Substitutions in a nanobody directed at a staphylococcal YueH-like protein

The target was a YueH-like family protein from Staphylococcus, with the sequence: MIVKQLIIHHETVNVYLYKNKEKNHLLIAIPDVFWSFEISLATHINKINDELMMQLFTFNNEQDASTIASKLTGWIADNLKGDL

The starting nanobody, numbered sequentially rather than by an antibody scheme, was: QLQLVESGGGLVQPGGSLRLSCAASGFTSIILADAWVRQPHGKGLEYIATIQYDGGNKYYSDSVKGRFTISRDNAKNTLYLQMNSLKPEDTAMYYCARLYKEGGINSDYKGQGTQVTVSS

All structures and effects on binding described here were computed rather than measured.

The first mutant, Y59S+L99Y+D108W, was predicted to bind less strongly than the starting design, which remained the parent sequence. In the parent, binder Tyr59 lay against target Thr58, Phe59 and Asn60 and hydrogen-bonded to the backbone of Phe59. Binder Leu99 rested on target Met54 and Gln55, while binder Asp108 formed a salt bridge with target Lys47. The mutant could not be placed reliably on the target, and the loss could not be assigned to any one substitution.

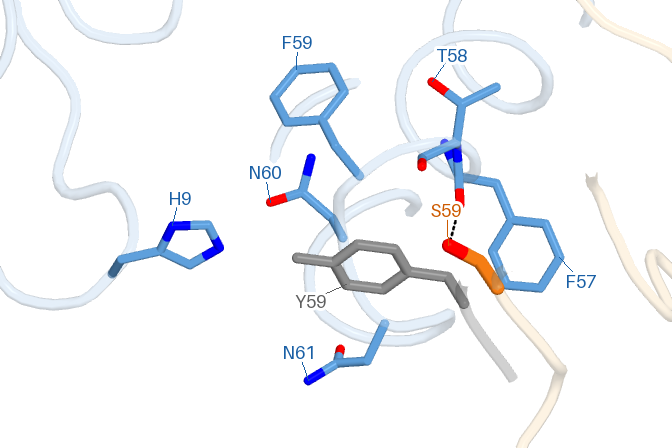
Y59S beside target Thr58, Phe59 and Asn60, with the old side chain in gray, the new one in orange and target residues in blue. Only one of the repeated predictions is pictured each time, with dashes for its possible hydrogen bonds; the text counts only contacts that most of the models share.

Q52N, in CDR2, seemed to hurt predicted binding. Binder Gln52 had only grazed target Thr58 and Phe59, and the shorter asparagine gave no dependable model of the complex. Such marginal contacts did not explain the loss.

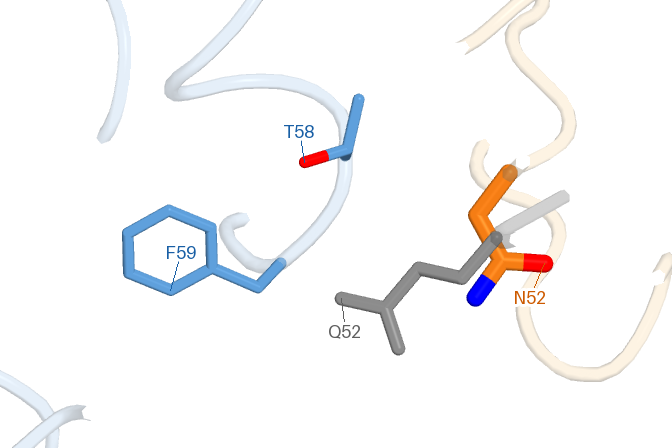
Q52N beside target Thr58 and Phe59.

Following S29F+G55S, the nanobody was predicted to bind more weakly. Neither position, in CDR1 and CDR2 respectively, had been in steady contact with the target, and the mutant's placement was uncertain. An effect on loop shape was possible, but the contacts offered no explanation.

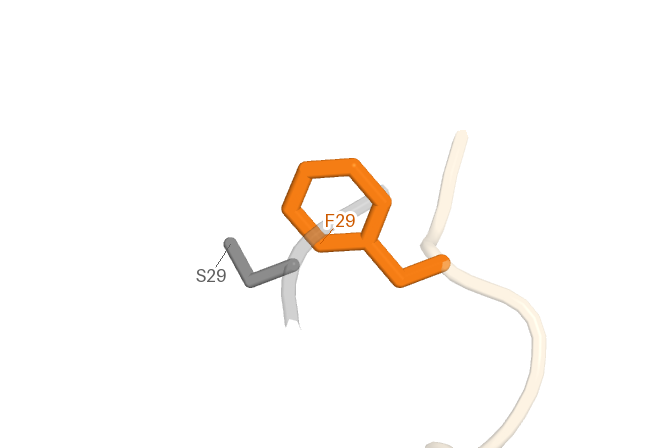
S29F overlaid on the parent pose, with no target residue near enough to be drawn.

Set against the parent sequence, A33R was inferior in modelled binding. The methyl group of binder Ala33 had rested against target Thr58, whereas the arginine mutant had no well-defined binding mode. A long, charged side chain was probably hard to accommodate so close to the target helix.

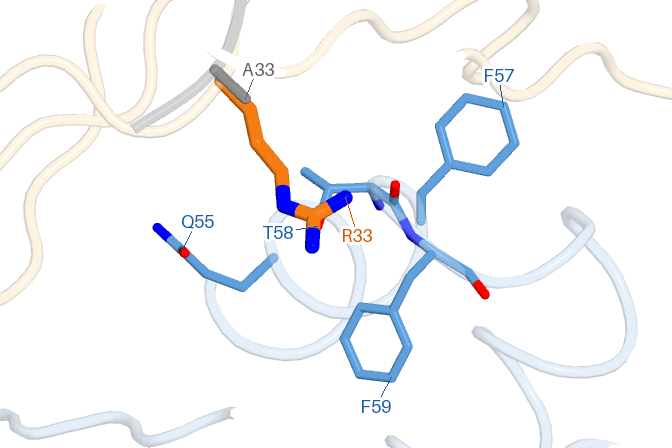
A33R overlaid on the parent pose, with target Gln55, Phe57, Thr58 and Phe59.

Introducing L99G lowered predicted binding sharply. Binder Leu99, in CDR3, had covered target Met54 and Gln55, and no reliable complex was obtained without it. Glycine both removes a nonpolar side chain and loosens the backbone, and either effect could have contributed.

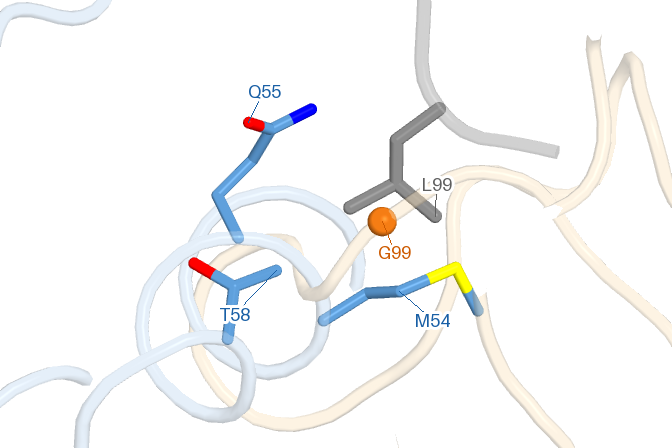
L99G overlaid on the parent pose, with target Met54, Gln55 and Thr58.

After Q52Y+S107T, the computed affinity was much lower. Binder Gln52 had made only glancing contact with target Thr58 and Phe59, as had binder Ser107 with target Glu51 and Gln55. Both substitutions added bulk and may have crowded the helix, although the mutant's position was too uncertain to confirm this.

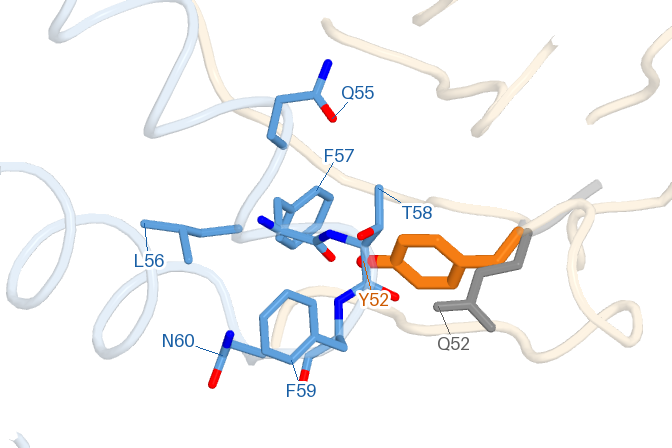
Q52Y overlaid on the parent pose, with target residues Gln55 to Asn60.

The L99M+G103L+S107Y mutant was predicted to bind far less strongly than the parent sequence. It altered CDR3 at the leucine lying on target Met54 and Gln55, at a glycine with no steady contact, and at the serine bordering target Glu51 and Gln55. No trustworthy pose emerged. Poorer packing, a restricted backbone and crowding were all plausible, but could not be separated.

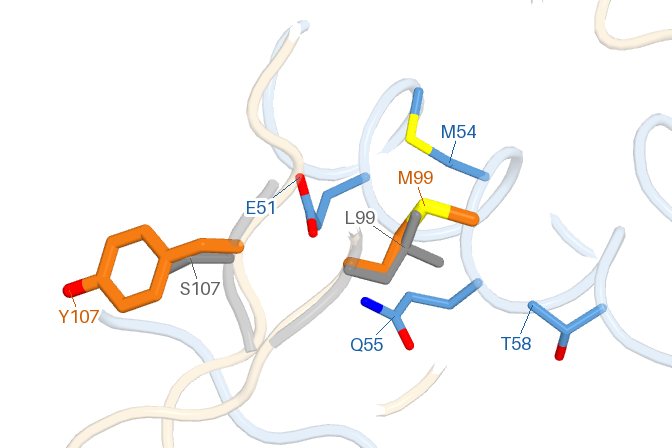
L99M and S107Y overlaid on the parent pose, with target Glu51, Met54, Gln55 and Thr58.

D108Y appeared to harm binding in the predictions. Binder Asp108 had occupied a mixed environment, pairing with target Lys47 and touching Met54, but also lying near the like charge of target Glu51, to which its backbone was hydrogen-bonded. The tyrosine mutant could not be positioned with confidence. Removing the negative charge was apparently not sufficient in itself to improve this site.

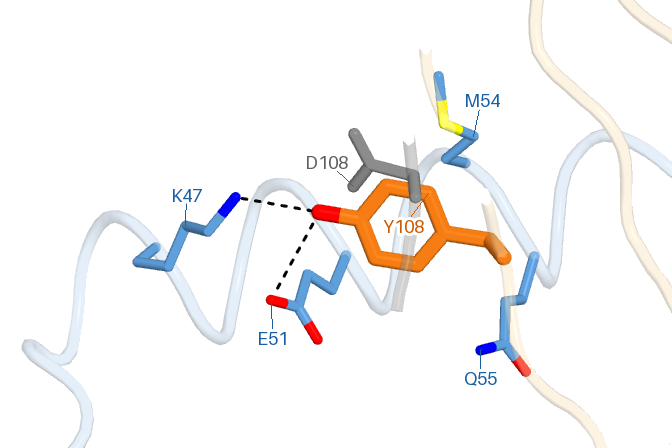
D108Y among target Lys47, Glu51, Met54 and Gln55.

Following N106T, the nanobody was expected to bind much more weakly. Binder Asn106 had lain against target Phe37 and Gln55, hydrogen-bonding to Gln55 and, through both its main chain and its side chain, to the backbone of target Glu38. It thus linked a strand of the target to the helix. The mutant had no settled pose, probably because the shorter, branched threonine could not reproduce the reach and bonding geometry of the amide.

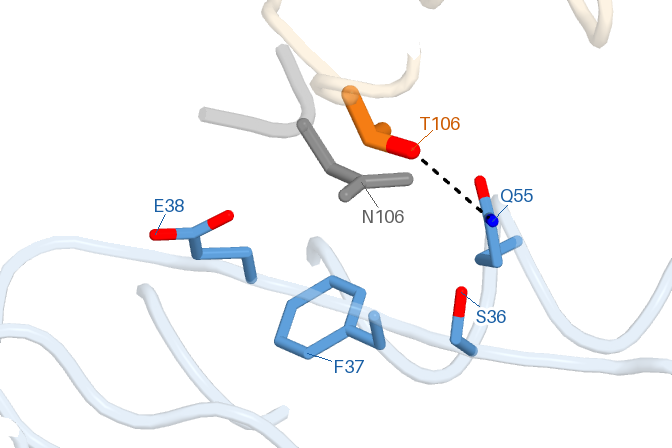
N106T with target Ser36, Phe37, Glu38 and Gln55.

Compared with the parent sequence, D108H was superior in predicted binding, and it became the new parent. Binder His108 gave up the salt bridge to target Lys47, but kept the packing against target Met54 and formed a side-chain hydrogen bond to target Glu51. The likely benefit was that an acid repelled by Glu51 had been replaced with a compact ring able to donate a hydrogen bond to it.

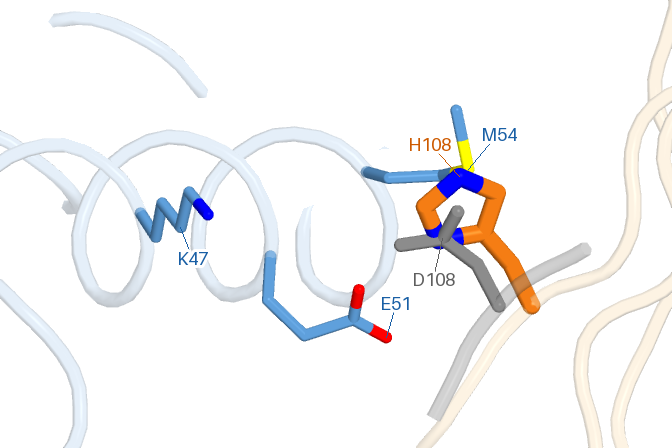
D108H with target Lys47, Glu51 and Met54.

Introducing G55N+Y100F raised predicted binding, and both substitutions were carried forward. Neither binder position touched the target steadily before or after the change, although binder His108 gained packing against target Glu51. The effect was presumably indirect and could not be credited to either substitution alone.

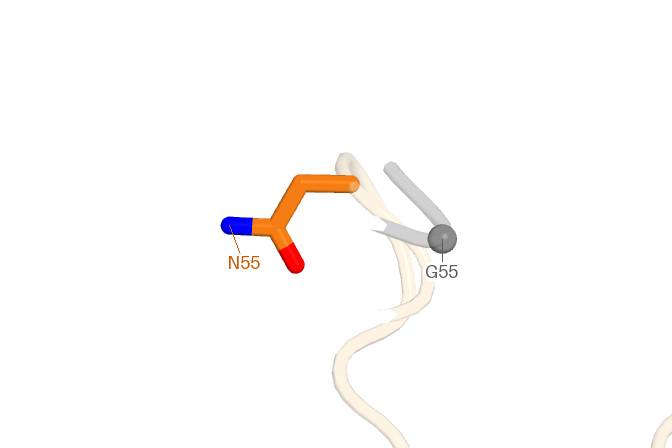
G55N, with no target residue close enough to be shown.

After L99T+S107N, the modelled affinity was far lower. In the parent, binder Leu99 still lay on the target helix, and the backbone of binder Ser107 was now hydrogen-bonded to target Gln55. The mutant yielded no reliable complex. The result agreed with L99G in suggesting a need for the leucine, although S107N may have shared responsibility.

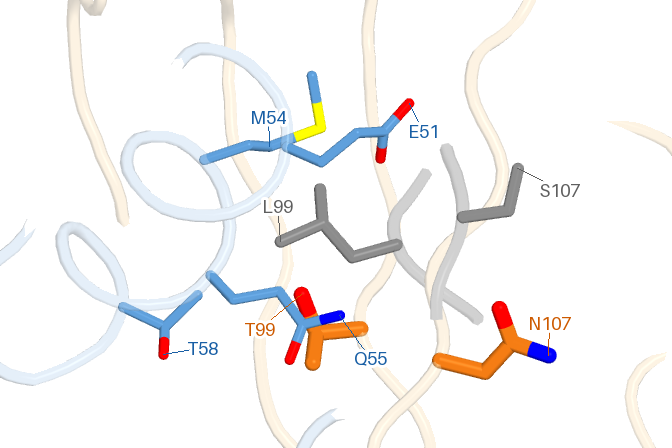
L99T and S107N with target Glu51, Met54, Gln55 and Thr58.

The N55S+H108D mutant was computed to bind much less strongly than the parent sequence. Binder Asn55 had no steady partner, whereas binder His108 had hydrogen-bonded to target Glu51 and packed against both it and Met54. The mutant's binding mode was unresolved. Returning an acid to the neighbourhood of Glu51 was the likelier cause, given the earlier gain from D108H, but a contribution from N55S was not excluded.

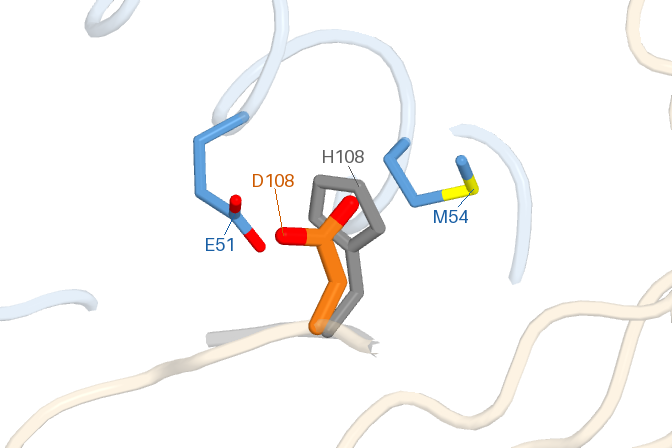
H108D overlaid on the parent pose, with target Glu51 and Met54.

L32I, in CDR1, seemed to impair predicted binding. Binder Leu32 had brushed target Gln55, but isoleucine made no steady contact, and the nanobody shifted on the target. Binder Tyr47 gained a hydrogen bond to the backbone of target Asp50, binder Leu99 reached target Thr58, and the backbone of binder Gly104 bonded to target Ser36. Binder Glu46 also moved away from the like charge of target Glu62. However, binder Tyr59 lost its packing against target Thr58 and Phe59, which may have outweighed these gains.

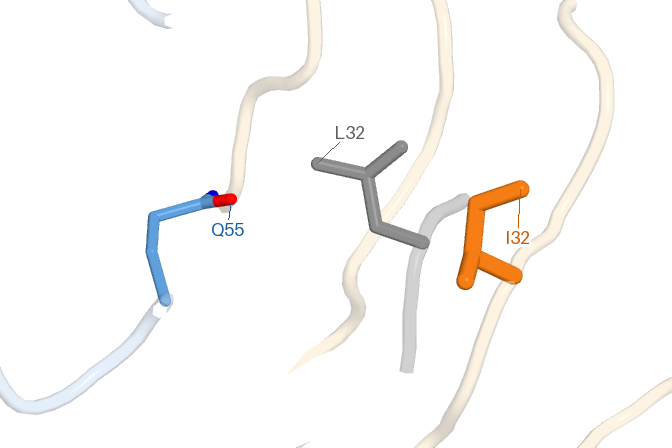
L32I beside target Gln55.

Following G104K+I105T+S107R, predicted binding was far weaker. Binder Gly104 had lightly touched target Glu38, binder Ile105 had lain against target His25, Glu38 and Ile39, and the backbone of binder Ser107 had bonded to target Gln55. Although the nearby target acids might have attracted the new positive charges, no credible pose was found. Added bulk and the loss of nonpolar surface may have mattered more than charge.

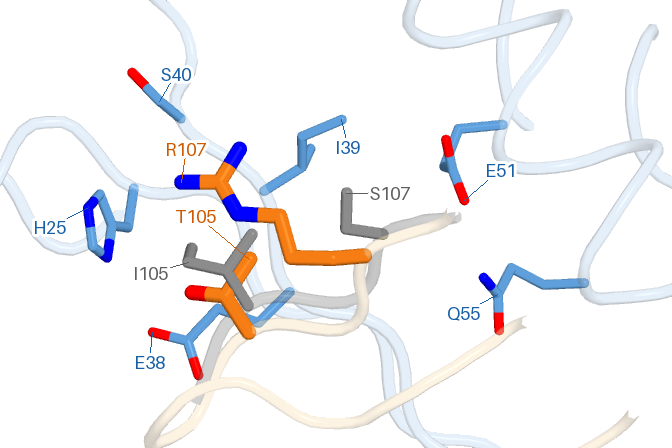
I105T and S107R overlaid on the parent pose, with target His25, Glu38, Ile39, Glu51 and Gln55.

Set against the parent sequence, T28V+F100Y+H108Y was inferior in computed binding. Binder positions 28 and 100 made no steady target contact in either form. Binder Tyr108 preserved the packing against target Glu51 and Met54 but lacked the histidine's hydrogen bond to Glu51, which suggested a cause without isolating it.

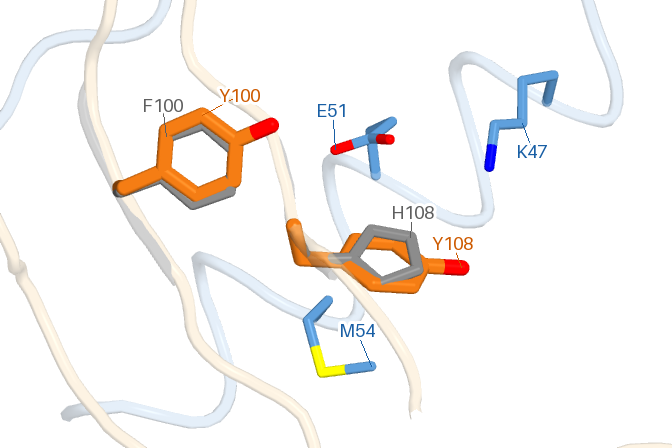
H108Y and F100Y with target Lys47, Glu51 and Met54.

Introducing H108Y alone lowered predicted binding greatly. The tyrosine again lay against target Glu51 and Met54 without the hydrogen bond, supporting the inference that histidine offered a suitably placed donor as well as a ring. The contacts did not explain why the loss had been smaller when T28V and F100Y were also present.

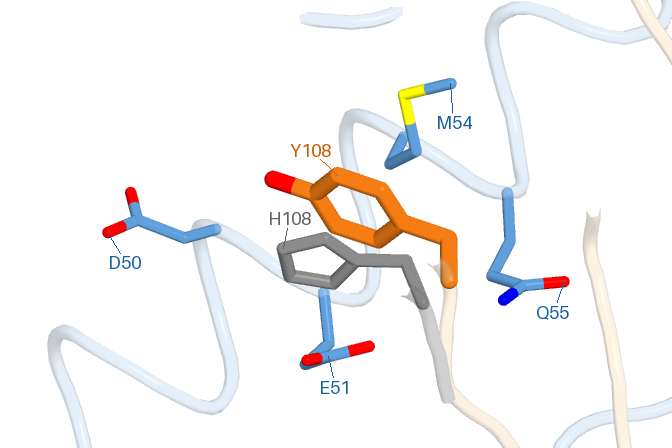
H108Y with target Asp50, Glu51, Met54 and Gln55.

After S29G+A33G+Q52N, the predicted affinity was higher, and all three substitutions were retained. Binder position 29 remained without a steady contact. Binder Gly33 and Asn52 both lost their predecessors' packing against target Thr58, although Asn52 kept the hydrogen bond that Gln52 had by then formed to its backbone. Meanwhile, binder Tyr59 gained contact with target Phe57. Smaller side chains may have let the surfaces settle together differently. Since Q52N alone had been unfavourable in the starting design, either its effect depended on the surrounding sequence or the other substitutions outweighed it.

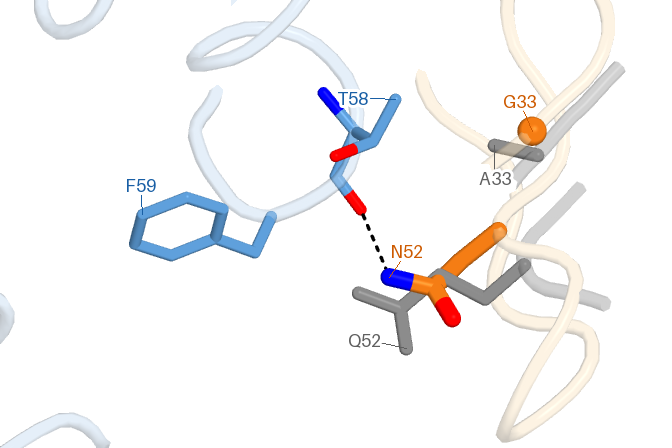
Q52N and A33G with target Thr58 and Phe59.

This last mutant was the best design overall, with a confidently modelled interface and far better predicted binding than the start. It carried S29G+A33G+Q52N+G55N+Y100F+D108H, giving the sequence: QLQLVESGGGLVQPGGSLRLSCAASGFTGIILGDAWVRQPHGKGLEYIATINYDNGNKYYSDSVKGRFTISRDNAKNTLYLQMNSLKPEDTAMYYCARLFKEGGINSHYKGQGTQVTVSS

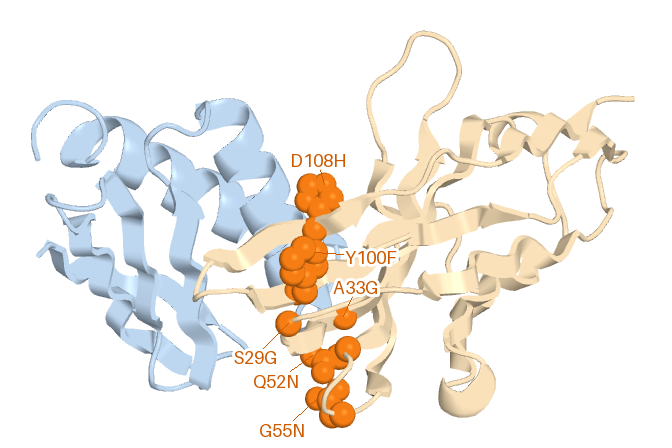
The whole final complex, with the target in pale blue, the binder in pale orange and the side chains that differ from the start as orange spheres.

Taken together, the predictions favoured a binder that covered the target helix from Asp50 to Thr58 while extending CDR3 to the strand around target Glu38. Within CDR3, they favoured leucine at position 99 against target Met54 and Gln55, asparagine at 106 to bridge target Glu38 and Gln55, and histidine at 108 to combine packing with a hydrogen bond to target Glu51. Single substitutions supported each of these choices. Other contacts in the final model were not tested individually. Binder Tyr47 covered target Met53, Met54 and Phe57, and binder Tyr59 covered target Phe57 to Asn60, suggesting a role for broad aromatic side chains. Binder Thr50 and Asn52 offered short polar groups to the target backbone, while binder Ile105 supplied nonpolar bulk against target His25 and Glu38.

The predictions also favoured a small residue at binder position 33 and the retention of binder Leu32. They disfavoured aspartate or tyrosine in place of binder His108, arginine at 33, glycine at 99 and threonine at 106. Every mutant that enlarged binder Ser107 was also predicted to bind much more weakly, although each carried other substitutions, so the preference for a small side chain there remained tentative.